Side-chain changes in a minibinder against the ATP synthase epsilon chain

A phenylalanine stands out from a beta strand of the bacterial ATP synthase epsilon chain, the lone aromatic residue in a site that also includes aliphatic side chains, glutamates and a glycine-containing loop. The binder is a 75-residue miniprotein that faces this site with its own strands. Every structure here is predicted, and every outcome is calculated from those structures rather than measured.

Target sequence: MADKLHFELVSPERLLMSADADMVTVPGAEGDFGVMAGHAPFMTTLRPGVVDVQDGREETRLFVRGGFAEVNAEGLTLLAEHSVPLDELDSAALDQEIQNAQEDVDDAASDAARSRAEVKLNHLKQLRDAL

Starting binder sequence: GIKYHEIVLLLRSKDKDGNEVIRLKELNALLTEDEIKAEAREYFKDENPDSEVKVYIEAEVDGKPIVRVFTFVLQ

That phenylalanine is target Phe68. In the starting model, binder Glu6, Val8, Tyr56, Glu58 and Val67 gather around it, while binder Val8, Leu10, Leu24 and Tyr56 meet target Leu79. Binder Arg12 and Lys54 form salt bridges with target Glu8 and Glu70, respectively. Each round makes a mutation in the binder and compares it with the working design, the best-ranked sequence up to that point.

Round 1 changes glutamate 6 to asparagine, and the variant ranks far worse. On the binder's first strand, Glu6 lies against target Phe68 and hydrogen bonds to the backbone of target Gly67, though it is also near the like charge of target Glu81. With asparagine, the calculation cannot place the binder reliably, so there are no new contacts to interpret. The shorter side chain may simply lack the reach. Glu6 stays.

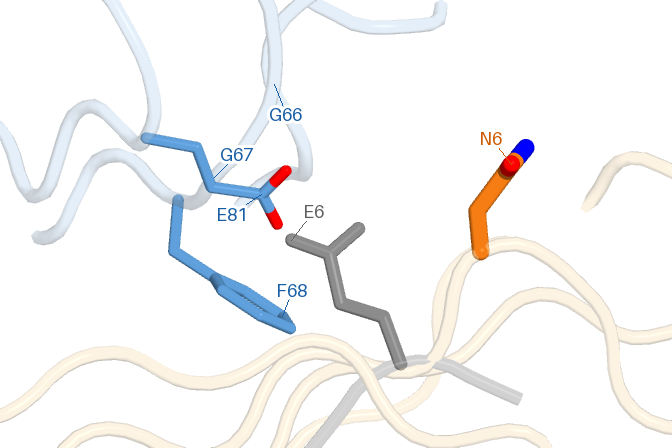
Glutamate 6 (gray) to asparagine (orange), with the variant laid onto the earlier design's pose and target Gly66, Gly67, Phe68 and Glu81 in blue. In every panel, a dashed line is a polar contact in that particular model; only those that persist from model to model count as bonds in the text.

Round 2 changes glutamate 26 to phenylalanine, and predicted binding is stronger. The glutamate, on the second strand, presses against target Glu81, putting negative charges side by side. The ring still touches Glu81 and also reaches target Pro12, Gly67 and Ala80. Relief of repulsion and broader packing probably both contribute. Elsewhere, binder Tyr56 gains target Met43, binder Val67 loses target Thr44, and binder Glu6 gives up both its hydrogen bond and its closeness to target Glu81. Phe26 joins the working design.

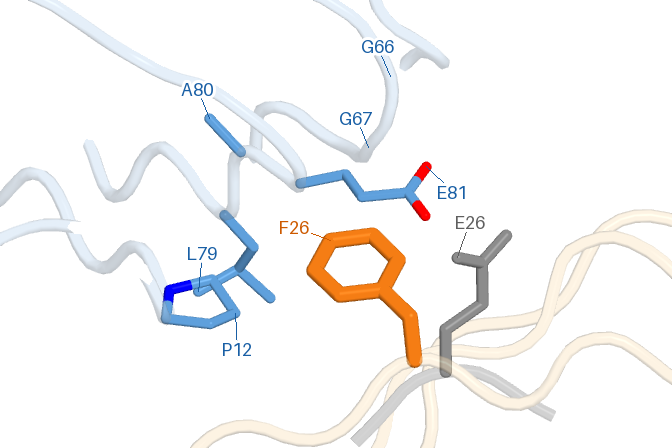
Glutamate 26 to phenylalanine, with target Pro12, Gly67, Ala80 and Glu81 among the residues shown.

Round 3, valine 67 to leucine, leaves the ranking about the same. This fourth-strand position keeps its contact with target Met43 and trades target Phe68 for Thr44. Binder Glu6 regains its hydrogen bond, and binder Ile22 shifts from target Leu16 to Leu15. The exchanges appear to balance, and Val67 is retained.

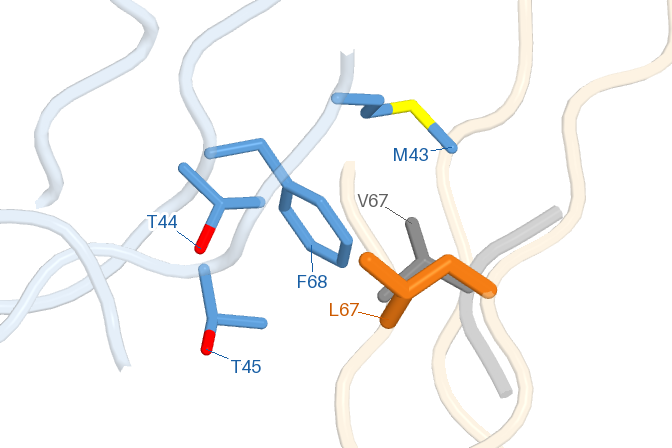
Valine 67 to leucine beside target Met43, Thr44, Thr45 and Phe68.

In round 4, glutamate 6 to valine is disfavored by the calculation. Glutamate rests on target Phe68, whereas valine makes no lasting contact with the target, and binder Val8 also parts from target Leu79. A hydrophobic side chain seems to be of little use here if it is too short to meet the ring. The working design keeps Glu6.

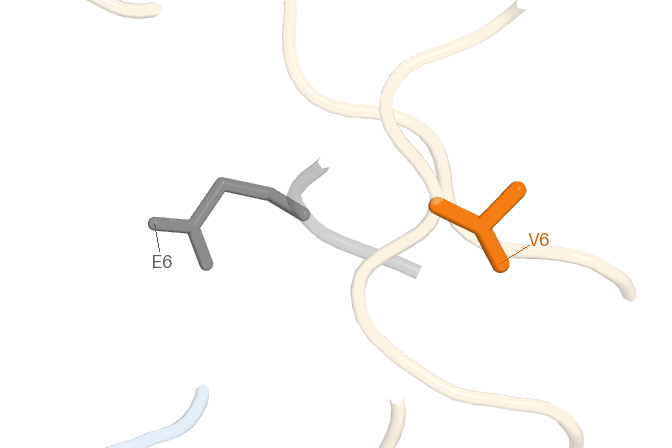
Glutamate 6 to valine, with the old binder laid onto the new pose and no target residue near enough to draw.

Round 5 takes glutamate 6 to tryptophan, and the variant is predicted to bind more weakly. Tryptophan preserves the contact with target Phe68 and adds target Gly66, while binder Ile22 loses target Leu16. Reach alone is therefore not enough. The contacts give no clear cause, though a bulky, rigid ring may fit poorly beside the target's glycine loop. The mutation is dropped.

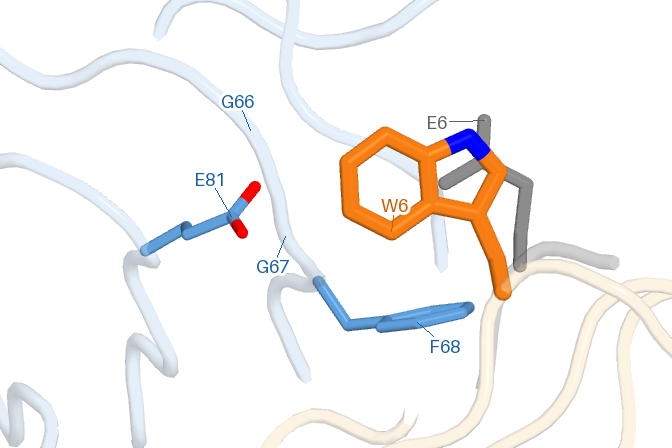
Glutamate 6 to tryptophan near target Gly66, Gly67, Phe68 and Glu81.

With arginine 68 to lysine in round 6, predicted binding is essentially unchanged. Either side chain on this part of the fourth strand only grazes target Met43, and both are positive, so the target probably sees little difference. Binder Arg68 remains.

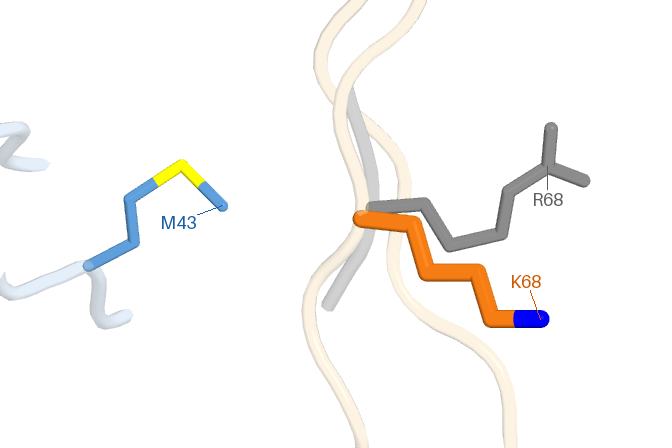
Arginine 68 to lysine, shown with target Met43.

Round 7 changes isoleucine 57 to glycine, and the design ranks better. Before and after, this third-strand residue has only a marginal contact with target Phe68, so the contacts do not explain the gain. Removing the side chain might let the strand settle differently between binder Tyr56 and Glu58, but that is conjecture, and glycine generally makes a strand less stable. Gly57 is carried forward with Phe26.

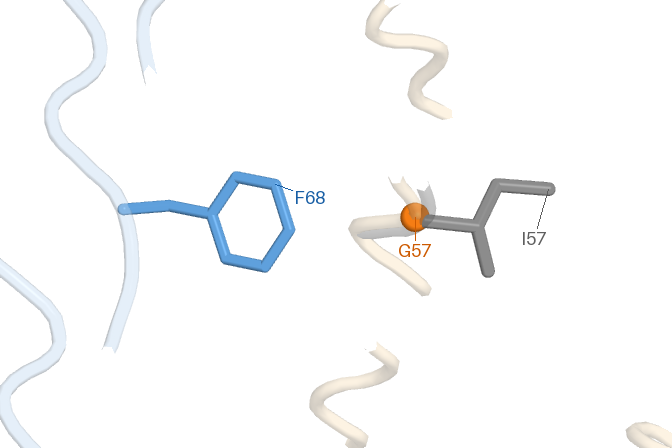
Isoleucine 57 to glycine, shown with target Phe68.

Round 8 tries valine 67 to leucine on this updated design, and the two rank about equally. Leucine again holds target Met43 and touches target Thr44 in place of Phe68. Its extra carbon seems to move the packing without improving it, and valine stays.

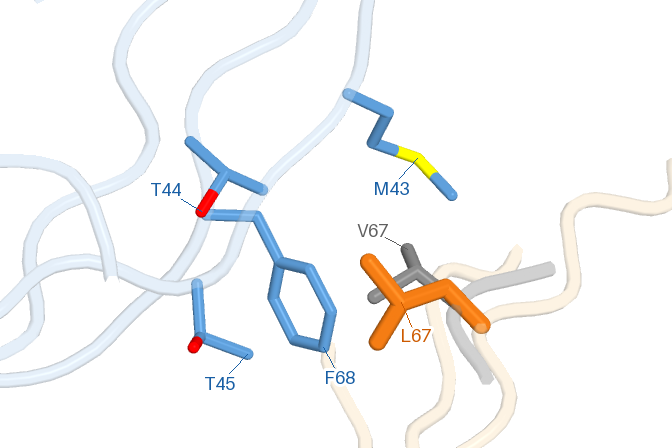
Valine 67 to leucine, with target Met43, Thr44, Thr45 and Phe68 drawn.

Round 9 changes glutamate 58 to lysine, and predicted binding weakens. From the third strand, glutamate lies against target Thr45 and Phe68, which lysine only brushes. Binder Glu6 loses its contact with Phe68 as well. Although the site carries several glutamates, the new positive charge finds no salt bridge, so packing appears to be lost for nothing in return. Glu58 is kept.

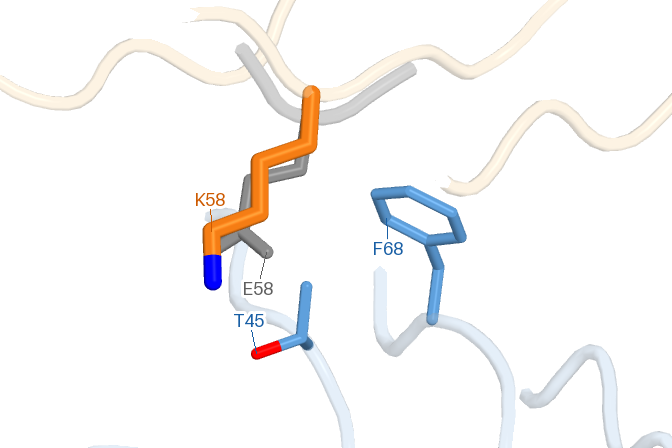
Glutamate 58 to lysine next to target Thr45 and Phe68.

In round 10, leucine 24 to lysine ranks far worse. The second-strand leucine nestles among target Val10, Ser11, Pro12 and Leu79. Lysine touches the same residues and adds hydrogen bonds to the backbone of target Val10 and Ala80. Binder Leu10 gains target Leu79, while binder Phe26 loses target Pro12. The likely problem is burial of a charge in a largely nonpolar patch, where the hydrogen bonds may not repay the cost of stripping water from the amine. Leu24 stays.

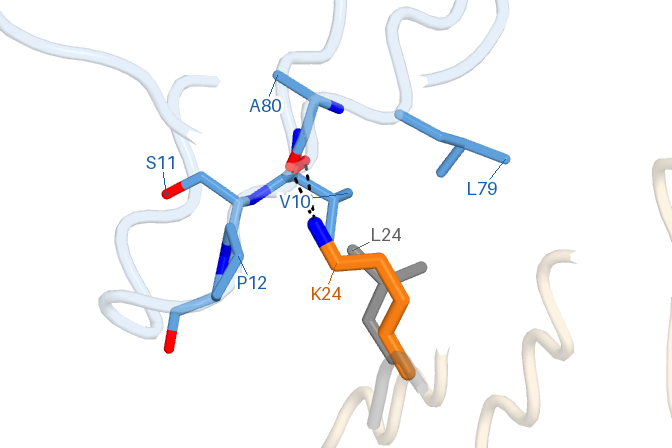
Leucine 24 to lysine among target Val10, Ser11, Pro12, Leu79 and Ala80.

Round 11, isoleucine 7 to tryptophan, gives weaker predicted binding. Neither residue has a persistent contact with the target, so the interface offers no direct explanation. Side chains alternate faces along a strand, and with binder positions 6 and 8 facing the target, the large ring may be crowding the binder's own interior. Ile7 is retained.

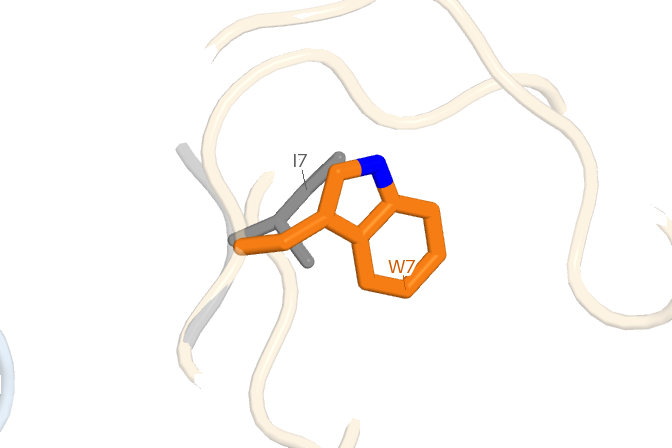
Isoleucine 7 to tryptophan, with no target residue close enough to appear.

Round 12 changes phenylalanine 26 to asparagine, which the calculation disfavors. Asparagine keeps the contact with target Glu81 but lets go of target Pro12, Gly67 and Ala80, and a new contact between binder Leu10 and target Leu79 does not compensate. Since asparagine is also uncharged, this suggests that the ring's packing matters in its own right, beyond the removal of a negative charge. Phe26 remains.

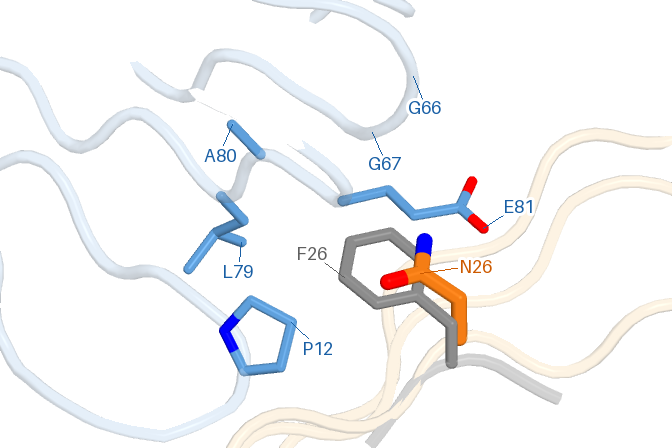
Phenylalanine 26 to asparagine, in a view that includes target Pro12, Gly67, Ala80 and Glu81.

Glutamate 6 to methionine, in round 13, ranks about level with the working design. Methionine maintains the contact with target Phe68 and extends to target Thr45. Set beside asparagine, valine and tryptophan, it suggests that this position suits a long, flexible, unbranched side chain, with the charge optional. Glu6 is left in place.

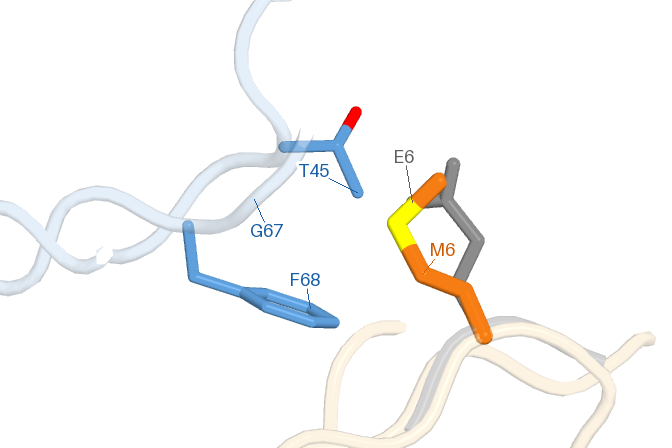
Glutamate 6 to methionine beside target Thr45, Gly67 and Phe68.

Round 14 changes valine 8 to alanine, and the variant is predicted to bind more tightly. The first-strand valine touches target Phe68 and Leu79, while alanine touches only Phe68. Binder Leu10 and Phe26, however, now both reach Leu79. A smaller residue here may allow its larger neighbors to close onto the target. Ala8 enters the working design.

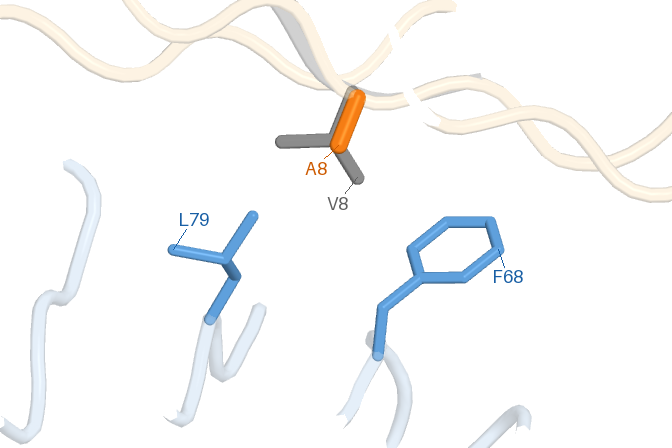
Valine 8 to alanine, facing target Phe68 and Leu79.

Round 15, leucine 10 to phenylalanine, makes no appreciable difference to predicted binding. Farther along the first strand, the ring keeps leucine's contact with target Leu79 and adds target Val10. There seems to be room for either hydrophobic side chain, with no reward for the larger one. Leu10 stays.

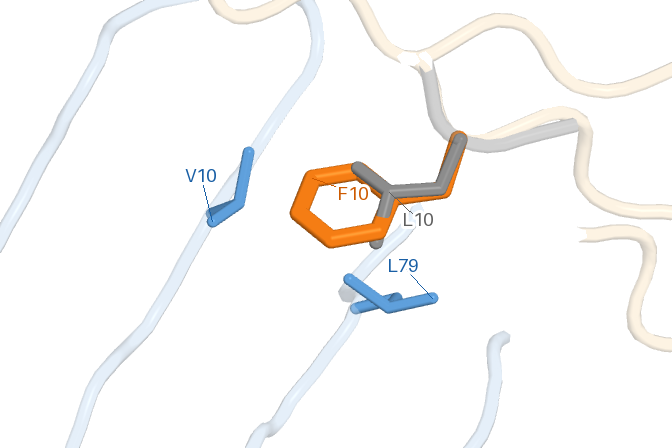
Leucine 10 to phenylalanine near target Val10 and Leu79.

Round 16 makes valine 67 to leucine with Ala8 present, and the ranking holds steady. This time both side chains touch target Met43, Thr44 and Phe68, and binder Tyr56 picks up Met43. Valine apparently covers this patch well enough, and it is kept.

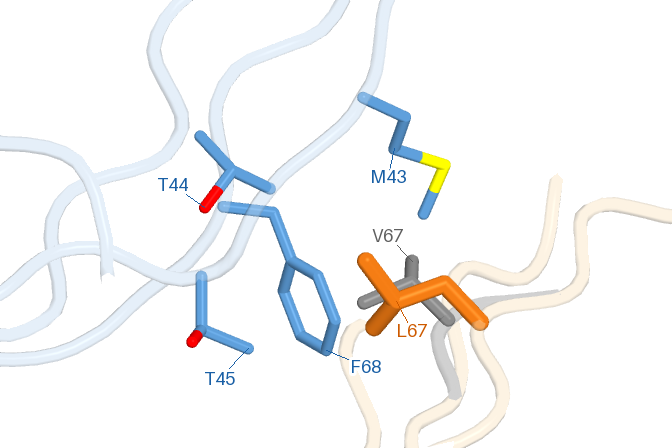
Valine 67 to leucine alongside target Met43, Thr44, Thr45 and Phe68.

In round 17, alanine 59 to glycine is neither favored nor disfavored. This third-strand position has no stable contact with the target in either form. Binder Phe26 and Glu58 gain target Phe68, and binder Val67 loses target Thr44, with no evident net effect. Ala59 remains.

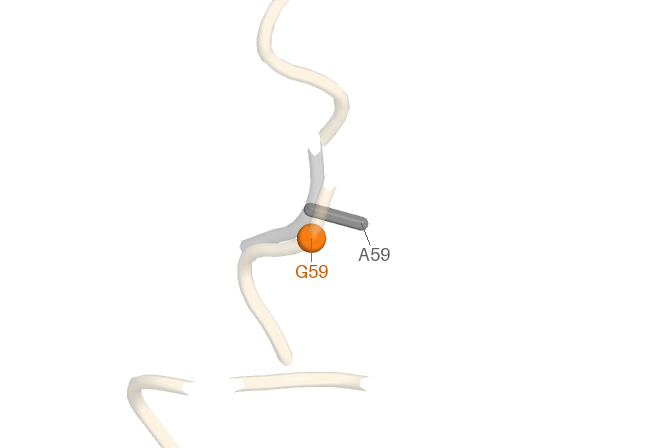
Alanine 59 to glycine, with no target residue in drawing range.

Round 18 changes glutamate 58 to valine, and predicted binding stays about the same. Glutamate now rests only on target Thr45, and valine meets target Phe68 instead. Binder Glu6 loses both its contact with Phe68 and its hydrogen bond to target Gly67. Valine's packing on the ring may offset those losses in a way that lysine's glancing contact does not. The mutation is not carried forward.

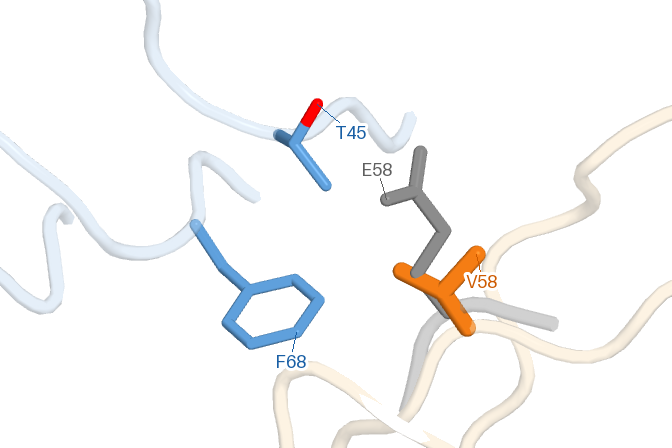
Glutamate 58 to valine next to target Thr45 and Phe68.

The best design overall is the one from round 14. It combines glutamate 26 to phenylalanine, isoleucine 57 to glycine and valine 8 to alanine, and it ranks far better than the start.

Final binder sequence: GIKYHEIALLLRSKDKDGNEVIRLKFLNALLTEDEIKAEAREYFKDENPDSEVKVYGEAEVDGKPIVRVFTFVLQ

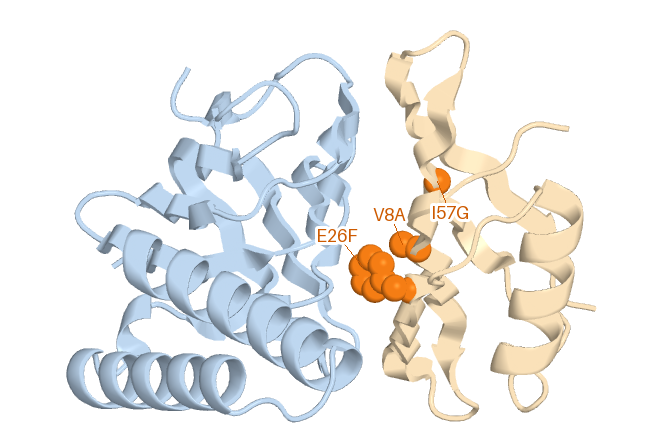
The whole final complex, with the target in pale blue, the binder in pale orange and the side chains that differ from the start as orange spheres.

Against this target, the predictions favor a closely fitted, mostly nonpolar strand surface over target Phe68, Leu79 and Pro12. On the binder, that means an aromatic ring at position 26, a hydrophobic leucine at 24, a small alanine at 8, and leucine or phenylalanine at 10. Position 6 does best with a long, flexible side chain such as glutamate or methionine. Position 67 accepts valine or leucine, position 58 accepts glutamate or valine, and glycine is favored over isoleucine at 57 for reasons the contacts leave open.

The rest of the final modelled interface is untested by mutation. Binder Tyr56 lies across target Phe68 and Leu79 and hydrogen bonds to target Glu70, binder Val69 covers target Met43, and binder Arg12 and Lys54 pair with target Glu8 and Glu70.

The predictions weigh most heavily against lysine at binder position 24 and asparagine at 6. They also disfavor glutamate or asparagine at 26, valine or tryptophan at 6, lysine at 58 and tryptophan at 7. Added bulk or extra hydrogen bonds are not enough by themselves, and the calculation appears to prefer side chains whose size and polarity match the patch they face.